# Mutating a Small Protein on the Surface of a PaaI Family Thioesterase

The surface covered here has two parts: an exposed strand near the start of the target chain, and beside it a largely greasy face built from helices and loops. The target is a PaaI family thioesterase from *Burkholderia*, and the binder is a 71-residue miniprotein. Every structure and every binding outcome below is computed; none has been measured in a laboratory.

Target sequence: MGDQTVARFTPEAQYSGGVPDHVYGGMIASLLDCHGAASAAAFAYQSEGREIGEGPQPIRFVTASLKVDFKQPTPLGVELIVTGRLRSLEGRKAWIDLALTANGVTCAVGEMLAIRLPERSGV

Starting binder sequence: GPRVIEFEYNPRMRERRLDDGRSLMVLFIAWRPKGSPTPQYKAFVLERDPDGSASVRIREVELEEAEALLR

Modelled complex:
């Protein structure tokens, strides 16, 4: 059994950027990028025994790579489920497996390498 | 049992066509771990060249910059 992250939302037509029948692929990529980076941070907090946001400075990741495979058109007006699963967290590297589903159908999958940023100097 | 971290997303997307024909799509995502009283925000700018270019440039921006681009 593994840990995972989950988000749910229903895209309205105005939020799709004008794609008439389907959610725009660029929006899907941006959602997976956001979910992957948020997942990497959440998994890092968890691995350190910290609540998300706990501590003097936030844990921050940036995307080093994101691969998105579009499997099926993503419908408008249907609840989307975005999931993230930790593949590995070693050193500064987090590999995150991502999926976006609608009506039980996998519409897109993603693979992210996220890199942990150093703490910012307060001086 | 397995631990599941739920997020709540409230994405908002606004589009603006620039005078030079490029399209900007500004995506605001408010997100939080479910049950958290305080959301965090991320903003992205997706820029598409005119005339049906397949290339899209994506960058994360600060909320102030994202808001300024929509004025």
């Amino acid at each position: 059994m593994g840990d995972q992250t989950v988000a749910r939302f229903t895209p309205e037509a105005q939020y799709s950027g004008g794609v008439p029948d389907h959610v725009y692929g660029g929006m899907i990529a941006s959602l997976l990028d956001c979910h992957g980076a948020a997942s990497a941070a959440a998994f890092a907090y968890q691995s350190e025994g910290r609540e998300i946001g706990e501590g003097p400075q936030p844990i921050r990741f940036v995307t080093a790579s994101l691969k998105v495979d579009f499997k099926q058109p993503t419908p408008l007006g249907v609840e989307l489920i975005v999931t993230g699963r930790l593949r590995s967290l070693e050193g500064r590297k987090a590999w995150i497996d991502l999926a976006l589903t609608a009506n039980g159908v996998t519409c897109a999958v993603g693979e992210m390498l996220a890199i942990r940023l150093p703490e910012r100097s307060g001086v | 049992g397995p631990r599941v971290i739920e997020f709540e997303y409230n994405p908002r997307m606004r589009e603006r066509r620039l005078d030079d024909g490029r399209s900007l799509m500004v995506l605001f995502i408010a997100w939080r771990p479910k049950g958290s009283p305080t959301p965090q925000y991320k903003a992205f700018v997706l820029e598409r060249d005119p005339d049906g270019s397949a290339s899209v440039r994506i960058r994360e921006v600060e909320l102030e910059e994202a808001e300024a681009l929509l004025r």

The binder's first strand runs alongside target residues Gln4 to Phe9, and the backbones of binder Ile5 and Phe7 hydrogen-bond with that strand. The side chain of Phe7 reaches target His35, Ala38, Ser39 and Ala42. The binder's second and third strands cover the target around Tyr24 to Ala38, including acidic Asp33. Each mutant is compared with the incumbent, the best design so far.

## 1. Glutamate 15 to arginine, leucine 27 to isoleucine

The double substitution of glutamate 15 to arginine and leucine 27 to isoleucine is predicted to stabilize the complex with the target, so both changes are carried forward. Residue 15, on the binder's first strand, only grazes target Gly17 as glutamate; as arginine it lightly touches Ser16 too. On the second strand, Leu27 has loose contact with target Met27 and Ser30, while Ile27 sits firmly against both. The better fit of isoleucine may contribute, but the pair was tested together and neither change can claim the gain.

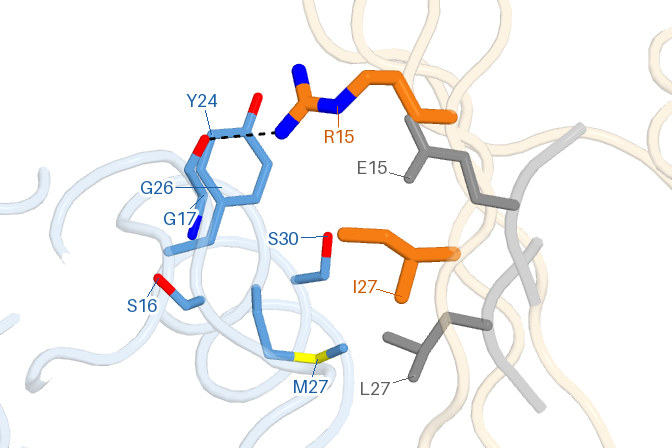
Leucine 27 to isoleucine and glutamate 15 to arginine near target Ser16, Gly17, Tyr24, Gly26, Met27 and Ser30, with old side chains gray, new ones orange and target residues blue. The close-ups each come from a single predicted structure, whose polar contacts are dashed; only those that persist from model to model count as bonds in the text.

## 2. Serine 36 to aspartate

After serine 36 to aspartate, the binder is predicted to hold the target about as tightly as the incumbent does, and the incumbent stays. Residue 36 lies in a binder loop with no steady contact to the target, either as serine or as aspartate. The new negative charge probably has little effect because it sits away from the interface.

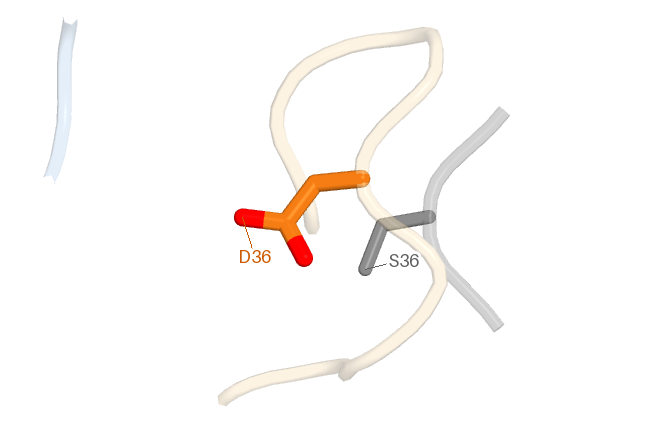
Serine 36 to aspartate, with no target residue close enough to be drawn.

## 3. Tyrosine 9 to methionine

It seems that tyrosine 9 to methionine, placed in the incumbent, is inconsequential for predicted binding; the incumbent is kept. On the first strand, Tyr9 rests against target Ala7 and His35 and hydrogen-bonds to His35. Met9 keeps both contacts but cannot make that side-chain hydrogen bond. Methionine's greasy bulk may be enough of a replacement here.

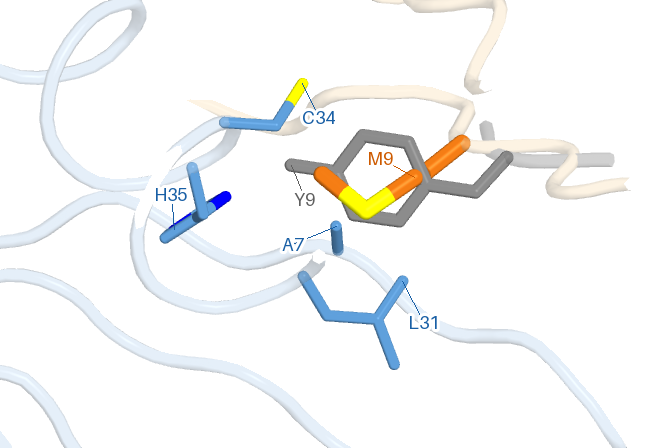
Tyrosine 9 to methionine near target Ala7, Leu31, Cys34 and His35.

## 4. Arginine 3 to tryptophan, arginine 12 to alanine

Carrying arginine 3 to tryptophan and arginine 12 to alanine, the binder is predicted to bind like the incumbent, which remains in place. Arg3, near the start of the first strand, has only slight contact with target Gln46. Trp3 instead lies against target Gln4, Thr5, Val6 and Thr83. Residue 12 stays peripheral, lightly touching Tyr15 as arginine and Tyr15 and Met27 as alanine, while binder Pro11 gains contact with Tyr15. The contacts do not explain why so much added tryptophan surface brings no predicted gain.

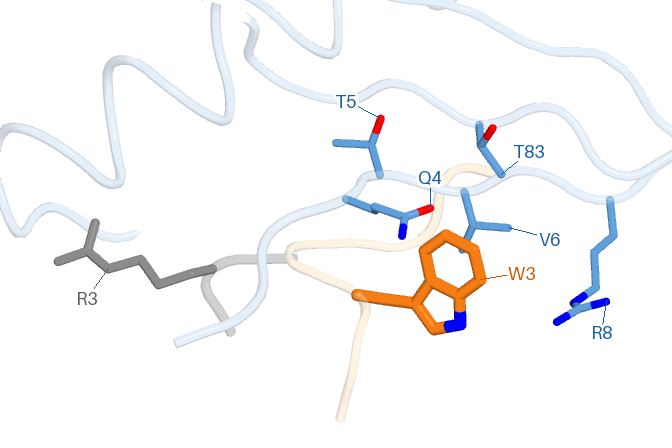
Arginine 3 to tryptophan near target Gln4, Thr5, Val6, Arg8 and Thr83, with the old binder laid onto the new pose.

## 5. Arginine 15 to lysine, isoleucine 27 to leucine

Relative to the incumbent, arginine 15 to lysine with isoleucine 27 to leucine makes the binder a poorer predicted binder of the target, and neither change is kept. Lys15 retains the positive charge and its side chain hydrogen-bonds to the backbone of target Ser16. Leu27, the original residue, still meets target Met27 but gives up Ser30. Elsewhere, binder Met13 loses contact with Met27 and Arg48 gains contact with Tyr24. Weaker greasy contact around target Met27 may outweigh the new hydrogen bond, though the paired test cannot separate the two substitutions.

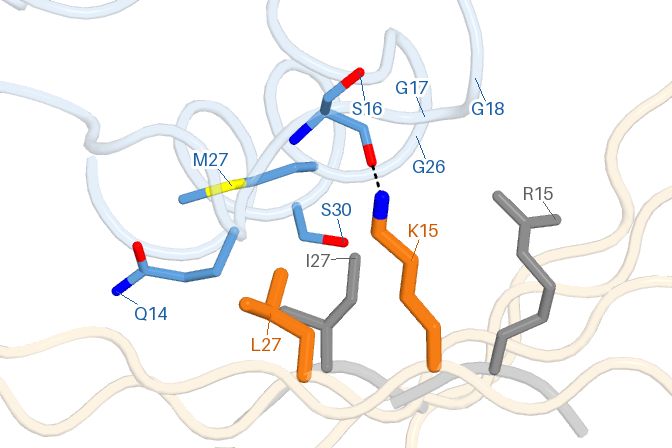
Isoleucine 27 to leucine and arginine 15 to lysine near target Gln14, Ser16, Gly17, Gly18, Gly26, Met27 and Ser30.

## 6. Leucine 46 to phenylalanine

Introducing leucine 46 to phenylalanine into the binder increases its predicted affinity for the target, and Phe46 joins the incumbent. On the third strand, Leu46 touches target Tyr24 and Gly26, whereas Phe46 keeps only Gly26. Nearby, binder Ile27 gains contact with Tyr24 and Pro11 with Tyr15. The larger aromatic side chain may help its neighbors settle against the target, since its own list of contacts does not grow.

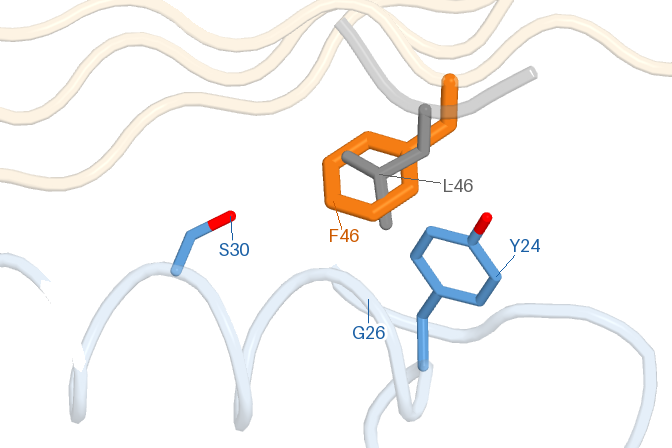
Leucine 46 to phenylalanine near target Tyr24, Gly26 and Ser30.

## 7. Isoleucine 5 to threonine, lysine 42 to arginine

The pair isoleucine 5 to threonine and lysine 42 to arginine is predicted to stabilize the complex with the target, and both residues enter the incumbent. On the first strand, Thr5 gives up isoleucine's greasy contact with target Thr5 and Ala42 but keeps the backbone hydrogen bonds with Gln4 and Val6. On the third strand, Arg42 keeps lysine's contact with target Cys34 and adds a salt bridge with Asp33. Binder Glu6 also pairs with target Arg8, and Phe44 gains contact with Cys34 as Trp31 loses it. The added charge pairing may help, but the improvement belongs to the pair.

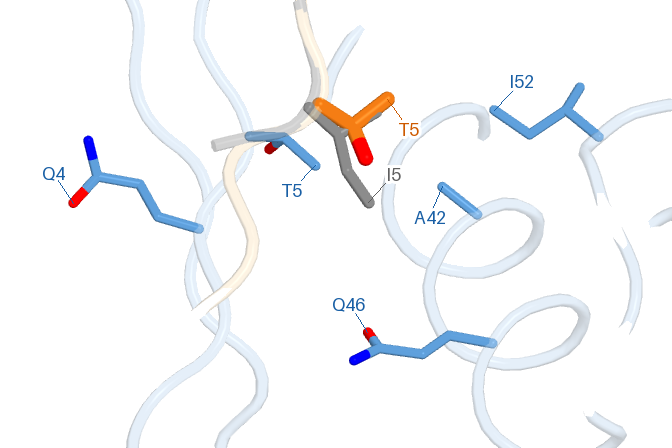
Isoleucine 5 to threonine near target Gln4, Thr5, Ala42, Gln46 and Ile52.

## 8. Arginine 3 to asparagine, isoleucine 58 to proline

After arginine 3 to asparagine and isoleucine 58 to proline, the binder is predicted to hold on to the target about as tightly as the incumbent does, so the incumbent stands. Arg3 rests on target Gln46; the shorter Asn3 makes no steady contact. On the fourth strand, Ile58 has no steady partner, while Pro58 meets target Ala29 and Leu66. The side chain of binder Arg42 also gains a hydrogen bond to the backbone of Asp33. Losses at one edge may be balanced by gains at the other, but a paired test cannot show this.

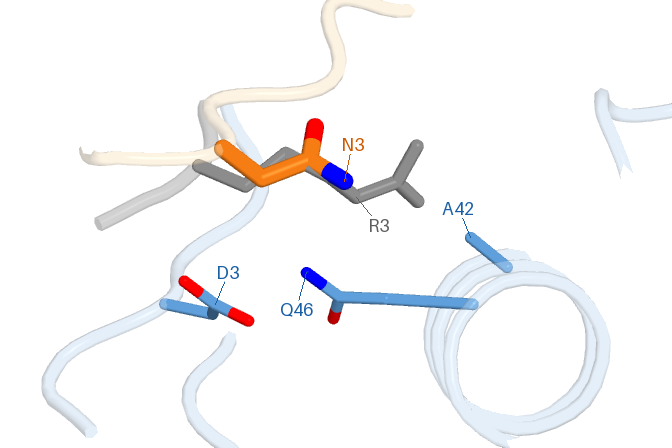
Arginine 3 to asparagine near target Asp3, Ala42 and Gln46.

## 9. Valine 56 to isoleucine, isoleucine 58 to proline

It seems that valine 56 to isoleucine with isoleucine 58 to proline is inconsequential for predicted binding, and the incumbent is unchanged. Val56, in a loop, and Ile58 begin without steady target contacts. Ile56 reaches target Phe70, and Pro58 again meets Ala29. Farther away, binder Thr5 gains a hydrogen bond to Gln46, but Glu6 loses its salt bridge with Arg8, Arg15 its hydrogen bond to the backbone of Ser16, and Met13 its contact with Met27. These mixed changes are consistent with little net effect.

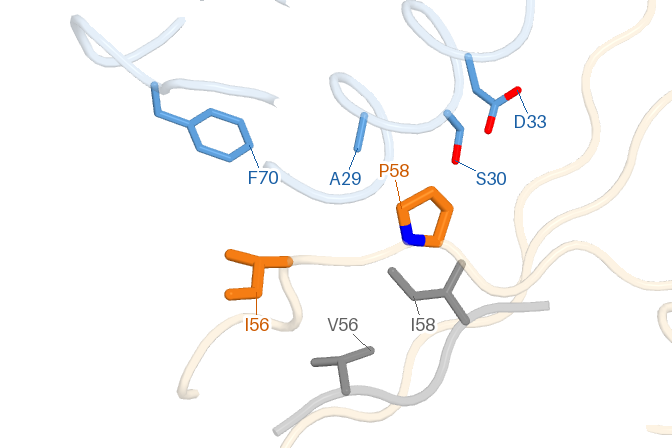
Isoleucine 58 to proline and valine 56 to isoleucine near target Ala29, Ser30, Asp33 and Phe70.

## 10. Methionine 13 to phenylalanine, phenylalanine 44 to tyrosine

Carrying methionine 13 to phenylalanine and phenylalanine 44 to tyrosine, the binder is predicted to bind far worse than the incumbent, which is retained. On the first strand, Met13 touches target Tyr15, Ser16, Tyr24 and Met27; Phe13 keeps only Tyr15 and Met27. On the third strand, Tyr44 gains a hydrogen bond to Asp33 but loses Phe44's contact with Cys34. Binder Ile27 also leaves Gly26. The loss of greasy contact may matter more than the added polar one, though the two substitutions cannot be judged separately.

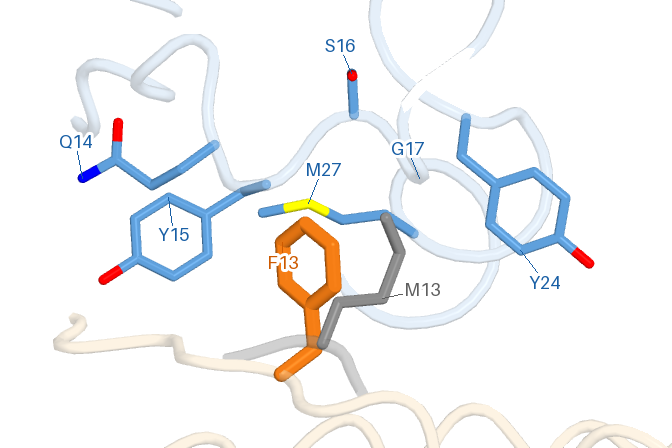
Methionine 13 to phenylalanine near target Gln14, Tyr15, Ser16, Gly17, Tyr24 and Met27.

## 11. Phenylalanine 7 to tryptophan, arginine 15 to methionine

Relative to the incumbent, phenylalanine 7 to tryptophan with arginine 15 to methionine makes the binder a much poorer predicted binder of the target; neither is adopted. In the middle of the first strand, Phe7 sits against target Thr5, His35 and Ala38. Trp7 keeps all three, adds Ala42, and gains a backbone hydrogen bond with Arg8. Met15, however, loses arginine's hydrogen bond to the backbone of Ser16, and binder Trp31 loses Ala38. Tryptophan may be too large for this site despite its extra contacts, but the change at 15 clouds the verdict.

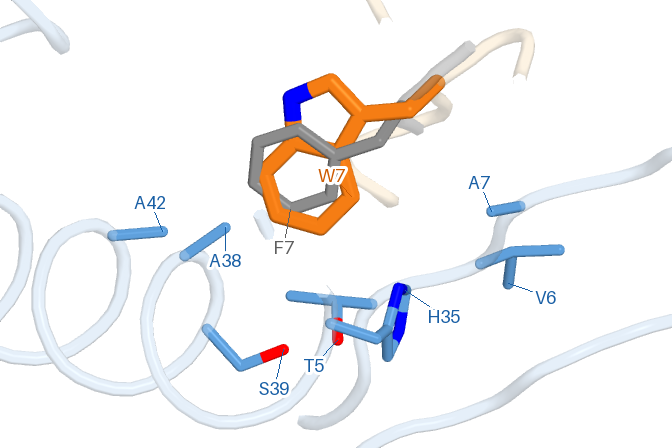
Phenylalanine 7 to tryptophan near target Thr5, Val6, Ala7, His35, Ala38, Ser39 and Ala42.

## 12. Phenylalanine 44 to glutamate

Introducing phenylalanine 44 to glutamate into the binder greatly decreases its predicted affinity for the target, and Phe44 is kept. Phe44 covers target Ser30, Asp33 and Cys34. Glu44 hydrogen-bonds to Ser30 but loses the greasy contact with Cys34 and brings a negative charge close to Asp33. Repulsion between these like charges is a likely part of the loss, and here a single substitution accounts for the result.

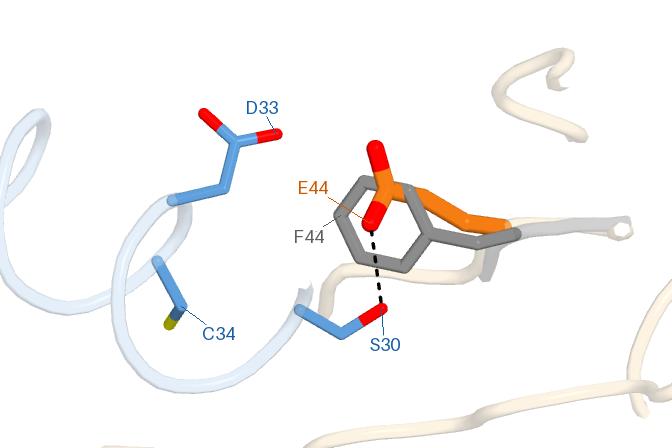
Phenylalanine 44 to glutamate near target Ser30, Asp33 and Cys34.

## 13. Valine 4 to isoleucine, phenylalanine 7 to isoleucine

The double substitution of valine 4 to isoleucine and phenylalanine 7 to isoleucine is predicted to destabilize the complex with the target strongly, so the incumbent holds. Ile4 keeps valine's contact with target Val6 and adds Gln4. Ile7 keeps phenylalanine's listed neighbors, Thr5, His35 and Ala38, and its backbone hydrogen bond with Val6. Binder Glu6 loses contact with Val6. Isoleucine lacks phenylalanine's aromatic ring, which may weaken the site even though the same residues are touched; the contribution of residue 4 remains unknown.

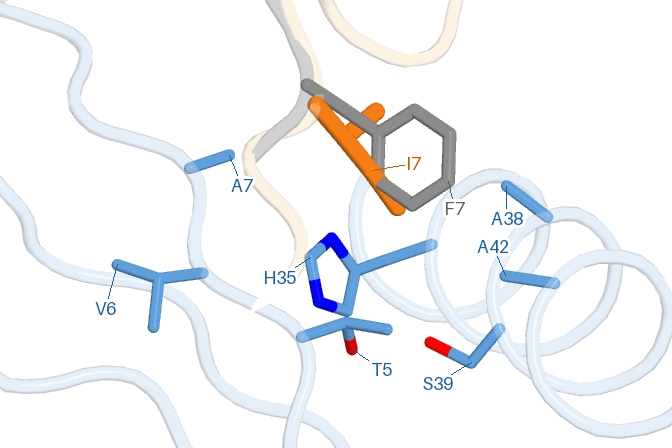
Phenylalanine 7 to isoleucine near target Thr5, Val6, Ala7, His35, Ala38, Ser39 and Ala42.

## 14. Phenylalanine 7 to alanine, arginine 15 to isoleucine

After phenylalanine 7 to alanine and arginine 15 to isoleucine, the binder is predicted to hold on to the target far more loosely than the incumbent does, and both changes are dropped. The incumbent has Phe7 against Thr5, His35 and Ala38, and the Arg15 side chain hydrogen-bonded to the backbone of Ser16. For the mutant, the modelled placement is too uncertain for its contacts to be read. Alanine removes most of the greasy bulk at position 7, a plausible cause of trouble, but the loss of charge at 15 may also contribute.

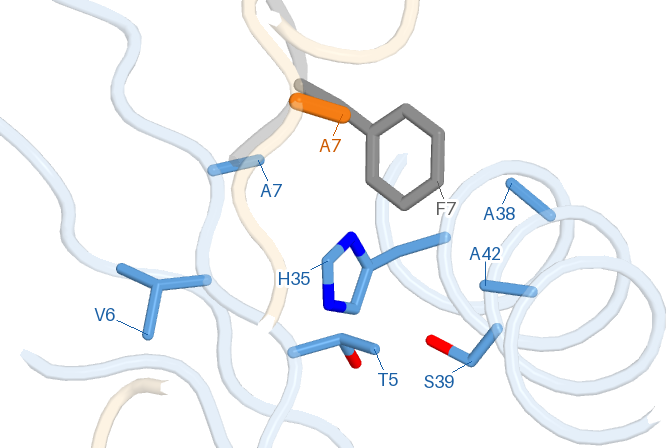
Phenylalanine 7 to alanine near target Thr5, Val6, Ala7, His35, Ala38, Ser39 and Ala42.

## 15. Phenylalanine 7 to tyrosine

It seems that phenylalanine 7 to tyrosine, placed in the incumbent, is unfavorable to predicted binding, and Phe7 stays. Tyr7 retains every contact of phenylalanine, and its side chain adds a hydrogen bond to the backbone of target Ala38. Binder Tyr9 also gains one to the backbone of His35. The added hydroxyl is polar, and placing it in a mostly greasy site may cost more than the new hydrogen bonds return. This substitution was tested alone.

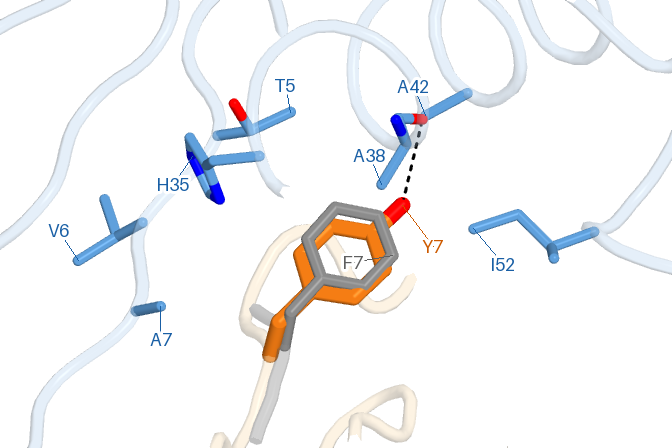
Phenylalanine 7 to tyrosine near target Thr5, Val6, Ala7, His35, Ala38, Ala42 and Ile52.

## 16. Arginine 42 to lysine

Carrying arginine 42 to lysine, the binder is predicted to bind worse than the incumbent, so Arg42 remains. Lys42 keeps both the salt bridge with target Asp33 and the contact with Cys34. The only listed loss is distant: binder Pro11 no longer touches Phe9. The contacts therefore do not explain arginine's advantage, and the salt bridge alone cannot be the whole of it.

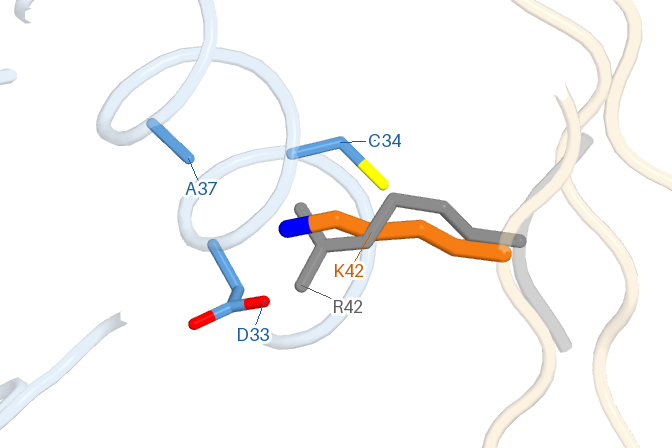
Arginine 42 to lysine near target Asp33, Cys34 and Ala37.

## 17. Isoleucine 27 to methionine

Relative to the incumbent, isoleucine 27 to methionine makes the binder a much poorer predicted binder of the target, and Ile27 is kept. Ile27 fits against target Tyr24, Gly26 and Met27. Met27 on the binder still reaches the target's own Met27 and gains Ser30, but loses Tyr24 and Gly26; binder Tyr9 also leaves Leu31. Methionine is longer and more flexible, so it may fill this site less well.

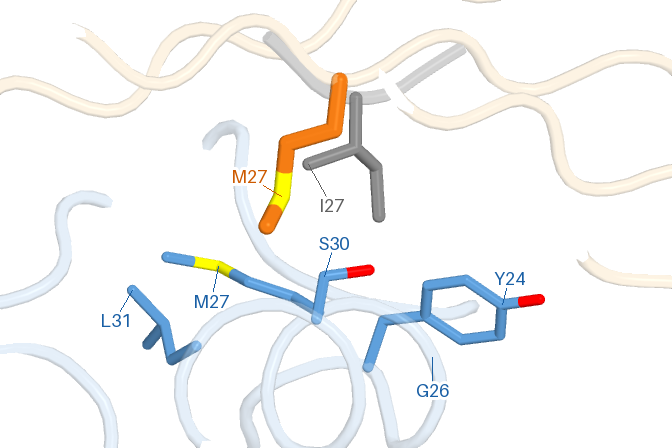
Isoleucine 27 to methionine near target Tyr24, Gly26, Met27, Ser30 and Leu31.

## The best design

The overall best is the incumbent formed in the seventh mutant. It carries Thr5, Arg15, Ile27, Arg42 and Phe46, and is predicted to bind far better than the starting design.

Final binder sequence: GPRVTEFEYNPRMRRRRLDDGRSLMVIFIAWRPKGSPTPQYRAFVFERDPDGSASVRIREVELEEAEALLR

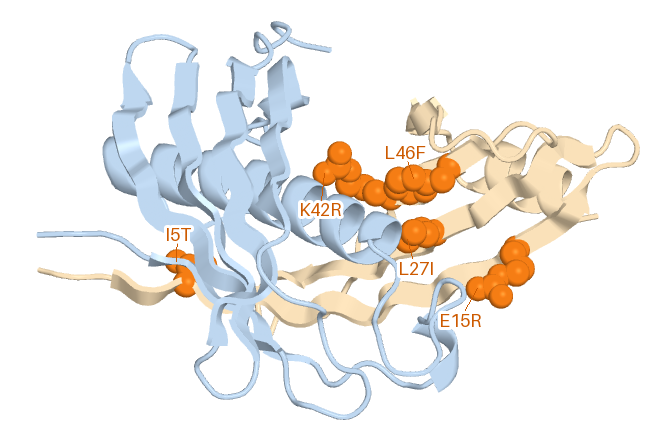
The whole final complex, with the target pale blue, the binder pale orange and the side chains that differ from the start shown as orange spheres.

## What this target wants from a binder

The predictions favor a first strand that pairs with target residues Gln4 to Val6 through its backbone, with phenylalanine at position 7 against Thr5, His35 and Ala38. Tyrosine there is worse on its own, and tryptophan, isoleucine and alanine all appear in mutants that do far worse, though always with a second change. A greasy aromatic of phenylalanine's size is the safest choice.

Around target Ser30 to Cys34, position 44 also favors phenylalanine. Glutamate is clearly harmful in the predictions, and tyrosine is doubtful because it was tested only alongside a change at 13. Next to it, position 42 favors arginine over lysine, facing Asp33. Added negative charge near Asp33 is best avoided.

Near target Tyr24 to Met27, position 27 favors isoleucine. Methionine is much worse alone, and leucine looks weaker only in paired tests. Phenylalanine at 46 improves on leucine. Position 15 seems to suit arginine, close to Ser16, but it was never tested alone. Threonine at 5 is acceptable as part of a favorable pair, and its separate value is unknown.

Other places are more forgiving. Position 9 accepts methionine, and position 36 accepts aspartate. The changes tried at 3, 12, 56 and 58 make little predicted difference in their pairs. The broader lesson is that an extra contact or hydrogen bond does not guarantee tighter predicted binding: size and polarity must also suit the site.